Shaping an antibody interface against an acyl carrier protein

A surface that mixes acidic, basic and exposed hydrophobic side chains poses an awkward problem: a binder must cover the greasy patches without burying a charge that has no partner. The target here, an acyl carrier protein from Streptosporangium, presented such a surface to an antibody Fv. All structures were generated by modelling, and the effects on binding were predicted from them rather than measured.

Target sequence: MELNERVTETVIRLLADVLPGGMDLTPQSSLREHGLDSISAVRVWFELQREFSLDLPVEKLGECANPAQLAACVIEELDGAPEGGPHGEPREGHSQPT

Starting design: VH: QVQLQESGAELVRPGASVKLSCKASGYTSAFSSMNWVKQRPGQGLEWIGNINPDTGIINYNQKFKDKATLTVDKSSNTAYIQLSSPTSEDSAVYYCTRDERAHTYWGQGTTLTVSA VL: DIQLTQSPALMSASPGEKVTMTCSASSSVVDVYWYQQKPRSSPKPWIYLTSKLASGVPARFSGSGSGTSYSLTISSMEAEDAATYYCQQHKKGTSTFGGGTKLELK

The two are predicted to dock like this:
């Protein structure tokens, strides 16, 4: 199975677990119209980072209108991902020096 | 940062219409929904439902489907909850919340008292 | 709807004691969130995505779990930790809270 097809399948599977009516998702389905919320988006983002061992910028979630675009974001990061830094910050804007 | 400003405390008679409000200010995202949470005196938290201000999508806890109506005024960034036929069981603090990424913002709560 | 059962409903701990409370789901969930609430105050975000500490939460707190079984642990009780703790889950656009665990200072 081609990488693009595998990534797209994984994205749709993770989204189906969190979205209402997720069984009807296609790569072109509108994430907004399917009720993607902030909690579910962060959850999918964390799972994608773990699944593919990459550091996916969280702001990309807000730029993706459908599963195909999210898959493209993942593939772009895989192509450019440096070895040895797979995890991003899951916490948004609230990390303080500790 | 998101700030949530809830309407003031309400004292109503049973059956009187009641509508509580929550105005969000600060940066909010398109994925973010306004939630409502009920807490009776000395009791736990109950999620009532949410509404996405951009899409109008509403989700209800089944327990509250016939009690609560959620609406939003997008131009004022204000969410509303209307309670039908209030009884003493509806006397509680009502919180509005908003999930922004992994952080949940809470209003300070609105106390509703339904007098017997 | 998914039910969350928190145990125990009420517990006490002396300063320095390890505290563990649980949140059990009626069916499998992906993650739970924890909130701390003190009297006359709104709940505060405490733990998100099962194990990640919210901003400002002391490192003595931790969360763990998967599937139907989740927990919040305080490695060493402090007086300021006396509060009620609620778990919450999100699934398919809806949400549920547990009934709470009230933690008292012994």
């Amino acid at each position: 199975m081609e990488l693009n097809e595998r990534v797209t399948e994984t994205v749709i599977r993770l989204l189906a677990d969190v979205l209402p009516g997720g069984m009807d998702l296609t790569p072109q389905s509108s994430l907004r119209e399917h009720g993607l919320d902030s909690i579910s988006a962060v959850r999918v983002w964390f799972e994608l980072q773990r699944e593919f061992s990459l550091d996916l910028p969280v702001e990309k979630l807000g730029e993706c209108a459908n599963p195909a675009q999210l898959a493209a974001c993942v593939i772009e990061e895989l192509d450019g991902a440096p070895e040895g830094g797979p995890h991003g910050e899951p916490r948004e804007g609230h990390s303080q020096p500790t | 940062q998101v700030q949530l400003q809830e309407s003031g405390a309400e004292l109503v008679r049973p059956g009187a219409s009641v509508k509580l409000s929550c105005k969000a200010s600060g940066y909010t995202s398109a994925f973010s929904s306004m939630n409502w949470v009920k807490q009776r005196p000395g009791q736990g938290l109950e999620w009532i439902g949410n509404i996405n201000p951009d899409t109008g999508i509403i989700n209800y806890n089944q327990k509250f489907k016939d009690k609560a109506t959620l609406t939003v005024d997008k131009s004022s960034n204000t969410a509303y909850i209307q309670l039908s036929s209030p009884t003493s069981e509806d006397s509680a603090v009502y919180y509005c919340t908003r999930d922004e990424r992994a952080h949940t913002y809470w209003g300070q709560g609105t106390t509703l008292t339904v007098s017997a | 709807d998914i039910q969350l059962t928190q145990s125990p409903a009420l517990m006490s701990a002396s300063p320095g004691e390890k505290v563990t409370m649980t949140c059990s789901a009626s069916s499998s969930v992906v993650d739970v969130y924890w909130y701390q609430q003190k009297p006359r105050s709104s709940p505060k975000p405490w733990i998100y995505l099962t194990s990640k500490l919210a901003s400002g939460v002391p490192a003595r707190f931790s969360g763990s779990g998967s599937g139907t079984s989740y927990s919040l642990t305080i490695s060493s009780m402090e007086a300021e930790d006396a509060a009620t703790y609620y778990c919450q889950q999100h699934k398919k656009g809806t949400s549920t809270f547990g009934g709470g665990t009230k933690l008292e200072l012994k």

H: and L: mark the antibody's heavy and light chains, and residues without a prefix belong to the target. Numbering is sequential along each chain, not by an antibody convention.

In the starting model, H:F31 lay against L36, D37 and G62 and shared a backbone hydrogen bond with S38. Both chains gathered around I39, L:D31 formed a salt bridge with R43, and L:K92 reached the stretch from A16 to P20. Each candidate was made from, and compared with, the best design so far, called the reference.

1. For binding to the target, H:D54E/H:D99N/H:Y105N/L:S55D was predicted to be detrimental. H:D99 had rested on I39 and H:D54 had grazed R32, while the other two had no steady contact. The candidate could not be placed reliably, so the cause remained unknown, and the starting design stayed the reference.

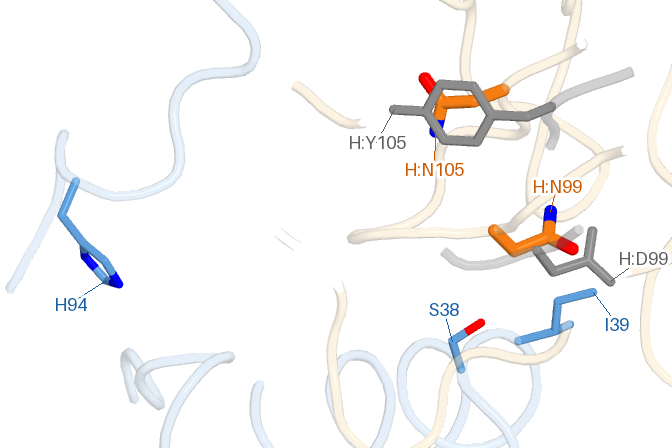
H:D99N/H:Y105N with S38, I39 and H94, showing old side chains in gray, new ones in orange and target residues in blue. Here and below, any dashes link polar atoms that lie close in one sampled model; some don't hold up in repeat predictions, and the text doesn't count them.

2. H:A102V/H:H103T brought a predicted gain in complex formation. In CDR-H3, the larger valine kept alanine's contact with V42 and also reached P97 near the target's C-terminus. Neither residue at H:103 made steady contact. Added packing may have helped, but the mutations were not separated, and both were carried forward.

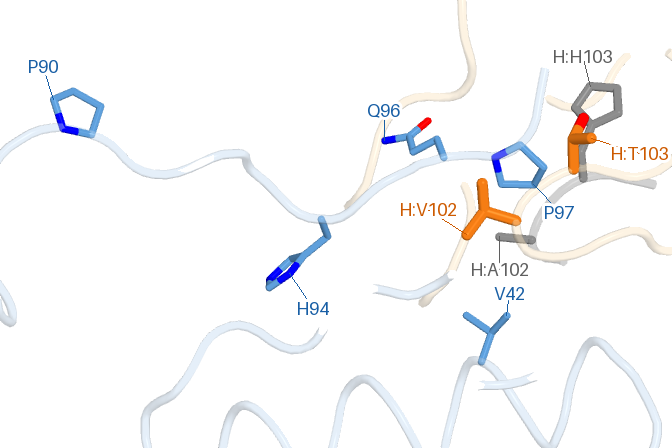
H:A102V/H:H103T with V42, H94, Q96 and P97.

3. H:S33T, within CDR-H1, was predicted to favor binding and was kept. Threonine only brushed D37, as serine had, so local contacts did not explain the gain. Elsewhere, L:L49 gained packing against R43 and L:K92 a hydrogen bond to the L19 backbone, while H:D99 lost one to S38.

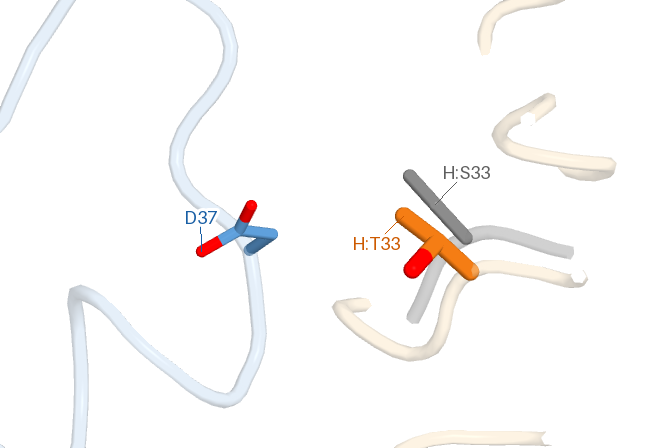
H:S33T beside D37.

4. Versus the reference, H:I57D/H:D99L/L:Y48V/L:G93Y was predicted to be a far weaker binder and was dropped. H:I57 had lightly touched R32, E33 and G35, H:D99 had lain against I39, and L:Y48 and L:G93 had skimmed F46 and P20, respectively. A new acid near E33 might have been repelled, but no dependable pose emerged to support that idea.

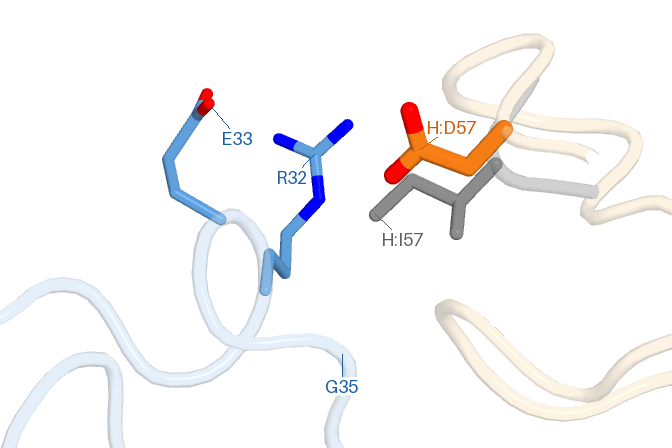
H:I57D, laid onto the reference pose, with R32, E33 and G35.

5. L:V30L/L:K91Y was computed to be beneficial for binding. The longer leucine kept contact with R43 and extended to D17, which the new tyrosine also grazed where lysine had made no steady contact. Broader coverage of this edge plausibly outweighed the loss of L:K92's hydrogen bond to L19. Both mutations entered the reference.

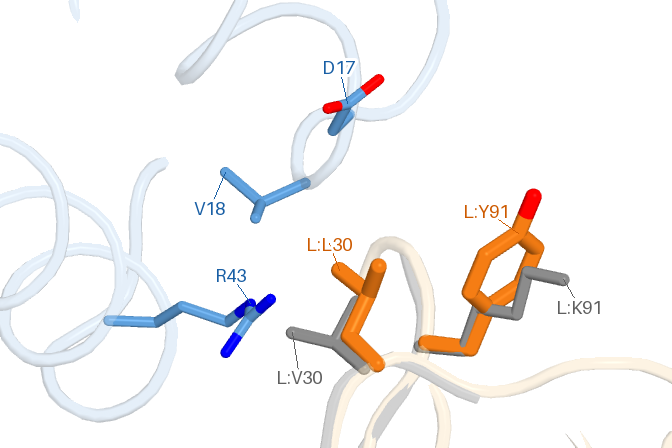
L:V30L/L:K91Y with D17, V18 and R43.

6. For L:L49E, the predicted consequence was a loss in complex formation, so leucine stayed. It had lain against R43 and F46, whereas glutamate only skimmed V42 and F46 and formed no salt bridge with R43. Despite the nearby positive charge, this spot appeared to reward nonpolar packing.

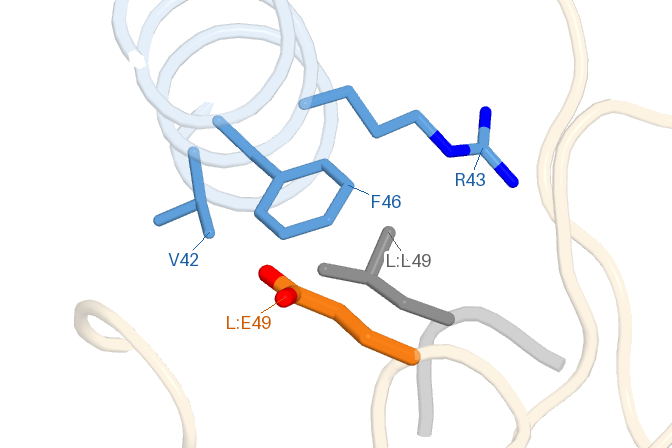
L:L49E among V42, R43 and F46.

7. L:D31V, within CDR-L1, strongly disfavored modelled binding and was rejected. Valine made contact with both R43 and F46, and L:L49 and L:H90 gained contacts too, but the salt bridge to R43 vanished. Extra packing apparently could not compensate for depriving that arginine of its charged partner.

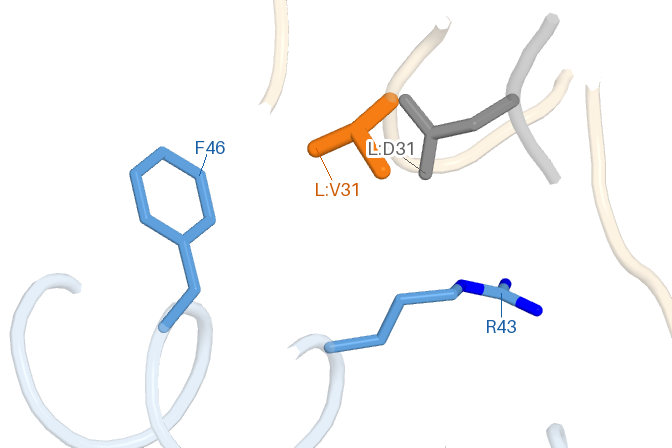
L:D31V with R43 and F46.

8. H:S29D/H:A30V/H:R101K/L:H90W was expected to bind about as well as the reference, which was retained. H:V30 gained contact with R32, and H:K101 kept a backbone hydrogen bond to S38 while exchanging P97 and T98 for V58 and E59. H:D29 brushed S38 and L:W90 covered I39, like their predecessors. The pose shifted, and gains and losses may have cancelled.

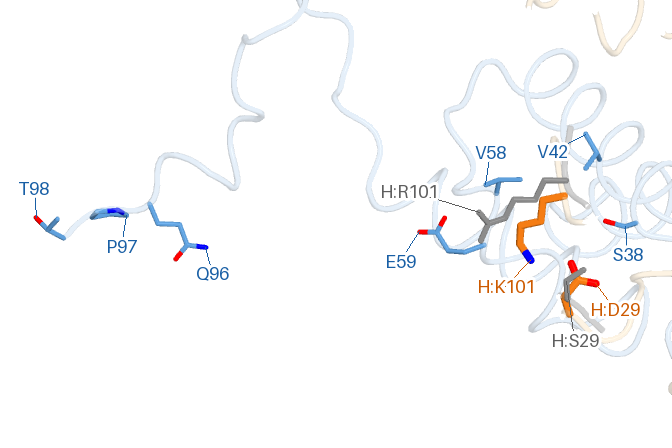
H:R101K/H:S29D with S38, V58, E59, P97 and T98.

9. For binding, H:T103N/L:G93V was predicted to be neutral and was not adopted. H:103 still had no steady partner, while valine settled against P20, which glycine had only grazed. H:R101 also reached E59, and L:K92 regained its bond to L19. These added contacts brought no clear benefit.

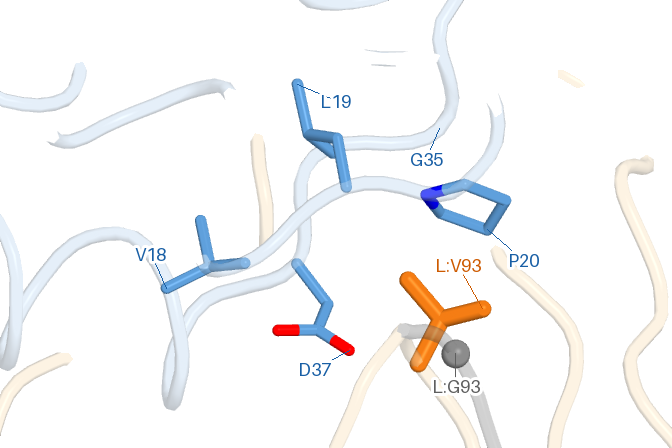
L:G93V with L19, P20 and D37.

10. H:F31S led to a predicted loss in complex formation, and phenylalanine stayed. It had nestled against L31, L36 and D37 with its backbone bonded to that of S38, whereas serine held no steady contact. H:R101 also lost its bond to S38. Serine has the same backbone groups, so the ring probably helped position them.

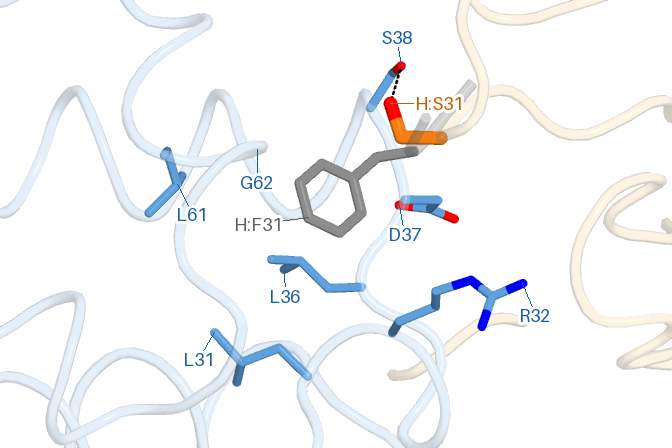
H:F31S with L31, L36, D37, S38 and G62.

11. Within the binding loops, H:D54T/H:T55Q/H:R101S/L:L30E was predicted to disfavor binding and was discarded. H:T54 lost aspartate's salt bridge with R32, though H:Q55 still lay against that arginine. H:S101 kept the bond to S38 but released P97 and T98. L:E30 traded packing against D17 and R43 for a salt bridge to R43, apparently too little to offset the losses.

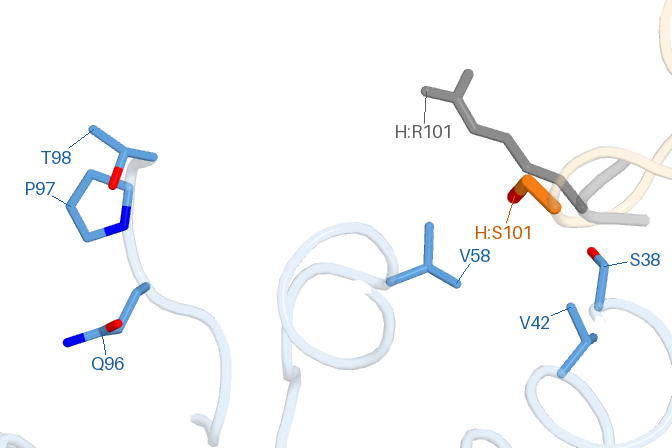
H:R101S with S38, V42, P97 and T98.

12. Versus the reference, L:L49V/L:Y91R was modelled as the weaker binder and was set aside. The shorter valine retained F46 but no longer reached R43, and arginine lost tyrosine's light touch on D17. L:H90 and L:K92 gained hydrogen bonds without rescuing it. This fitted a preference for leucine at L:49, although either mutation could have been responsible.

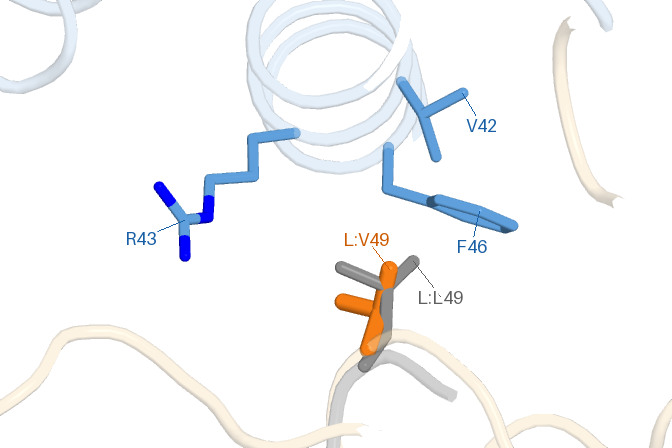
L:L49V with V42, R43 and F46.

13. H:R101I/L:Y33F was computed to be detrimental to binding, leaving the reference unchanged. Isoleucine met V42 but gave up arginine's contacts with S38, P97 and T98, while phenylalanine covered I39 as tyrosine had. H:S32 and H:D99 gained backbone bonds to S38, and L:L49 slipped off R43. The cost could not be assigned to either mutation alone.

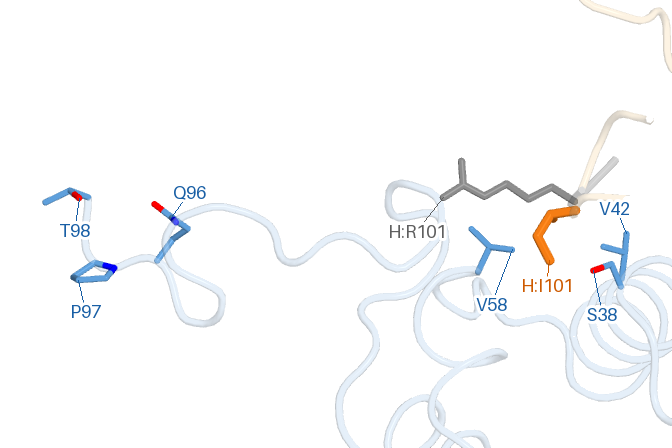
H:R101I with S38, V42, V58, P97 and T98.

14. With H:F31S/H:V102I/L:S55N/L:K92I came a large predicted loss in complex formation, and none was kept. No reliable pose was found. H:F31S had already been unfavorable alone, and this candidate also replaced the lysine lying along L19 and P20. H:V102 had made only glancing contacts, and L:S55 no steady ones.

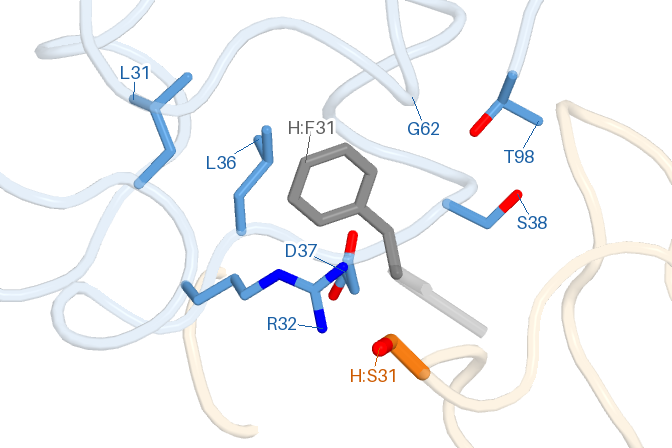
H:F31S, laid onto the reference pose, with L31, L36, D37 and S38.

15. H:R101I/H:V102A/L:Y33H/L:K92R favored predicted binding and became the reference. Isoleucine now fitted against S38, V42, V58 and L61, while the restored H:A102 made no steady contact and L:H33 only brushed I39 and R43. L:R92 lay along V18, L19 and P20 and hydrogen-bonded to the A16 and L19 backbones, a natural role for arginine's several donors. H:F31 and H:D99 gained bonds to S38, and L:L49 reached V42. The contrast with candidate 13 suggested that isoleucine's fit depended on the accompanying residues.

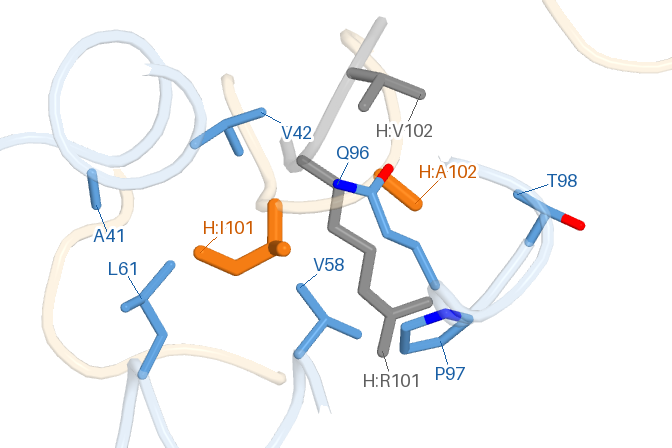
H:R101I/H:V102A with A41, V42, V58 and L61.

16. Against the new reference, H:I57L/L:Q88N was predicted to be a far weaker binder and was dropped. Leucine lost isoleucine's packing against E33 and merely grazed R32 and G35, while asparagine lost glutamine's faint contact with I39. H:F31 also withdrew from R32, and H:I101 from S38. These chemically conservative mutations seemed to unsettle the wider fit, though the contacts hardly explained so large a drop.

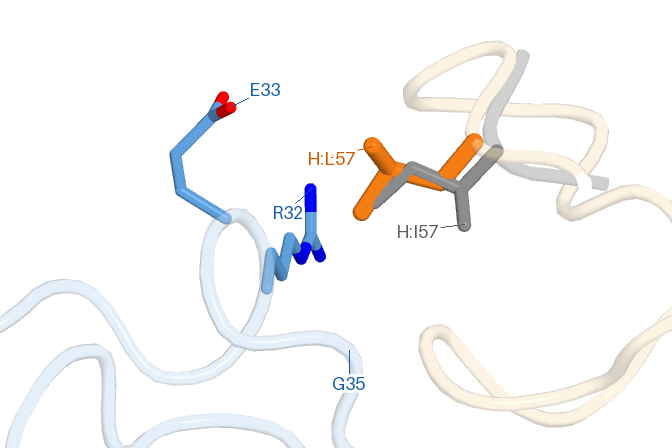
H:I57L with R32, E33 and G35.

17. For binding, H:I101Q/L:R92K was predicted to be detrimental and was rejected. Glutamine made a backbone bond to S38 but abandoned the hydrophobic patch of V42, V58 and L61. Lysine stayed against L19 and P20 without arginine's hydrogen bonds, despite having the same charge. H:F31 also lost a bond to S38, and L:L49 its contact with V42. Both mutations plausibly contributed.

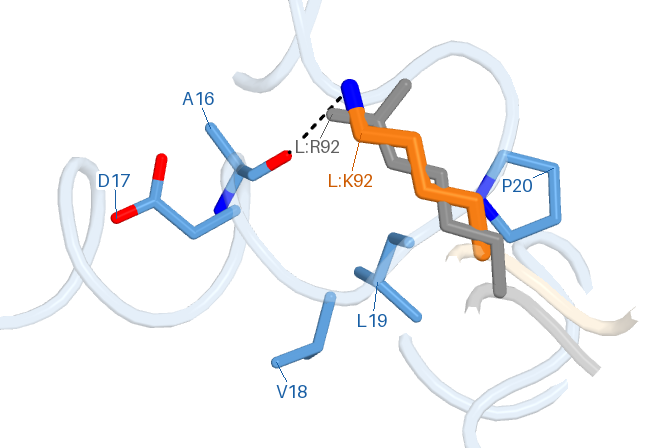
L:R92K with A16, V18, L19 and P20.

18. The computed consequence of L:D31T was a large loss in complex formation, so aspartate remained. Threonine lay against F46 with no salt bridge to R43. The pose shifted, with H:F31 leaving L31 and R32, and L:L49 leaving R43. Polar threonine thus fared poorly, as nonpolar valine had, pointing to the missing charge, although their shared branched shape may also have mattered.

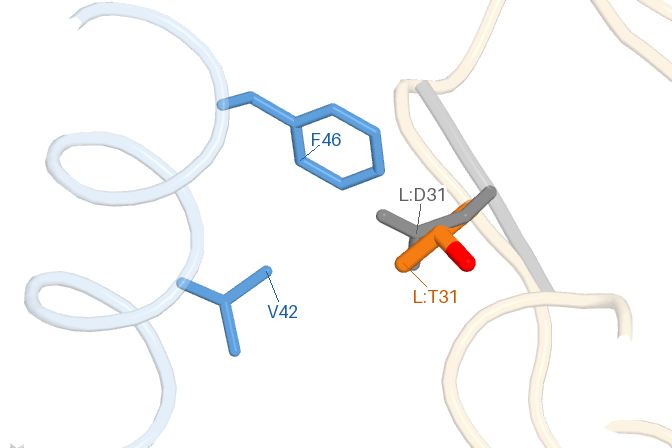
L:D31T with V42 and F46, the old binder laid onto the new pose.

The best design overall was candidate 15, which had a confidently modelled interface and was predicted to bind far better than the start. It carried H:S33T/H:R101I/H:H103T/L:V30L/L:Y33H/L:K91Y/L:K92R, with H:102 back at its original alanine.

Final design: VH: QVQLQESGAELVRPGASVKLSCKASGYTSAFSTMNWVKQRPGQGLEWIGNINPDTGIINYNQKFKDKATLTVDKSSNTAYIQLSSPTSEDSAVYYCTRDEIATTYWGQGTTLTVSA VL: DIQLTQSPALMSASPGEKVTMTCSASSSVLDVHWYQQKPRSSPKPWIYLTSKLASGVPARFSGSGSGTSYSLTISSMEAEDAATYYCQQHYRGTSTFGGGTKLELK

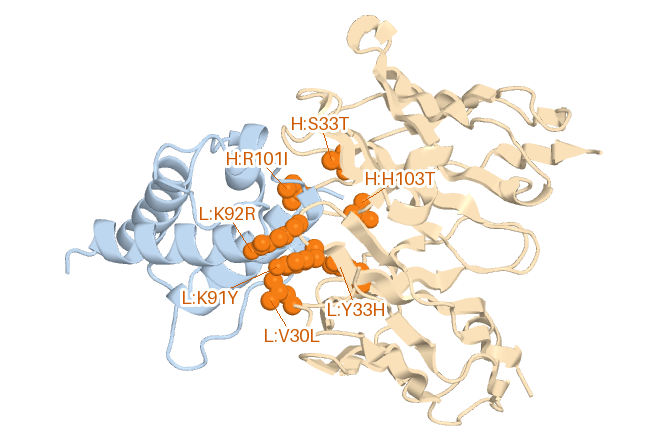
The final complex, with the target pale blue, the binder pale orange and side chains that differ from the start as orange spheres.

The predictions most clearly favored three residues, each tested by single mutations. These were acidic L:D31 paired with R43, aromatic H:F31 against L31, L36 and D37 with its backbone bonded to S38, and nonpolar L:L49 spanning V42, R43 and F46.

Combined mutations gave less direct support to hydrophobic H:I101 over V42, V58 and L61, to L:R92 donating hydrogen bonds to the A16 and L19 backbones, and to L:L30 beside R43. H:I57 against E33 and H:D99 at S38 and I39 also seemed worth preserving, although neither was changed alone. H:T55 on R32, L:K52 on F46 and L:H90 at D37, I39 and R43 completed the interface.

The predictions argued against removing the acid at L:31, shrinking H:F31 to a small polar residue, placing an acid at L:49, or assuming that conservative swaps were harmless. Overall, they favored well-fitted nonpolar side chains and hydrogen bonds involving the backbone, arranged around an intact salt bridge to R43.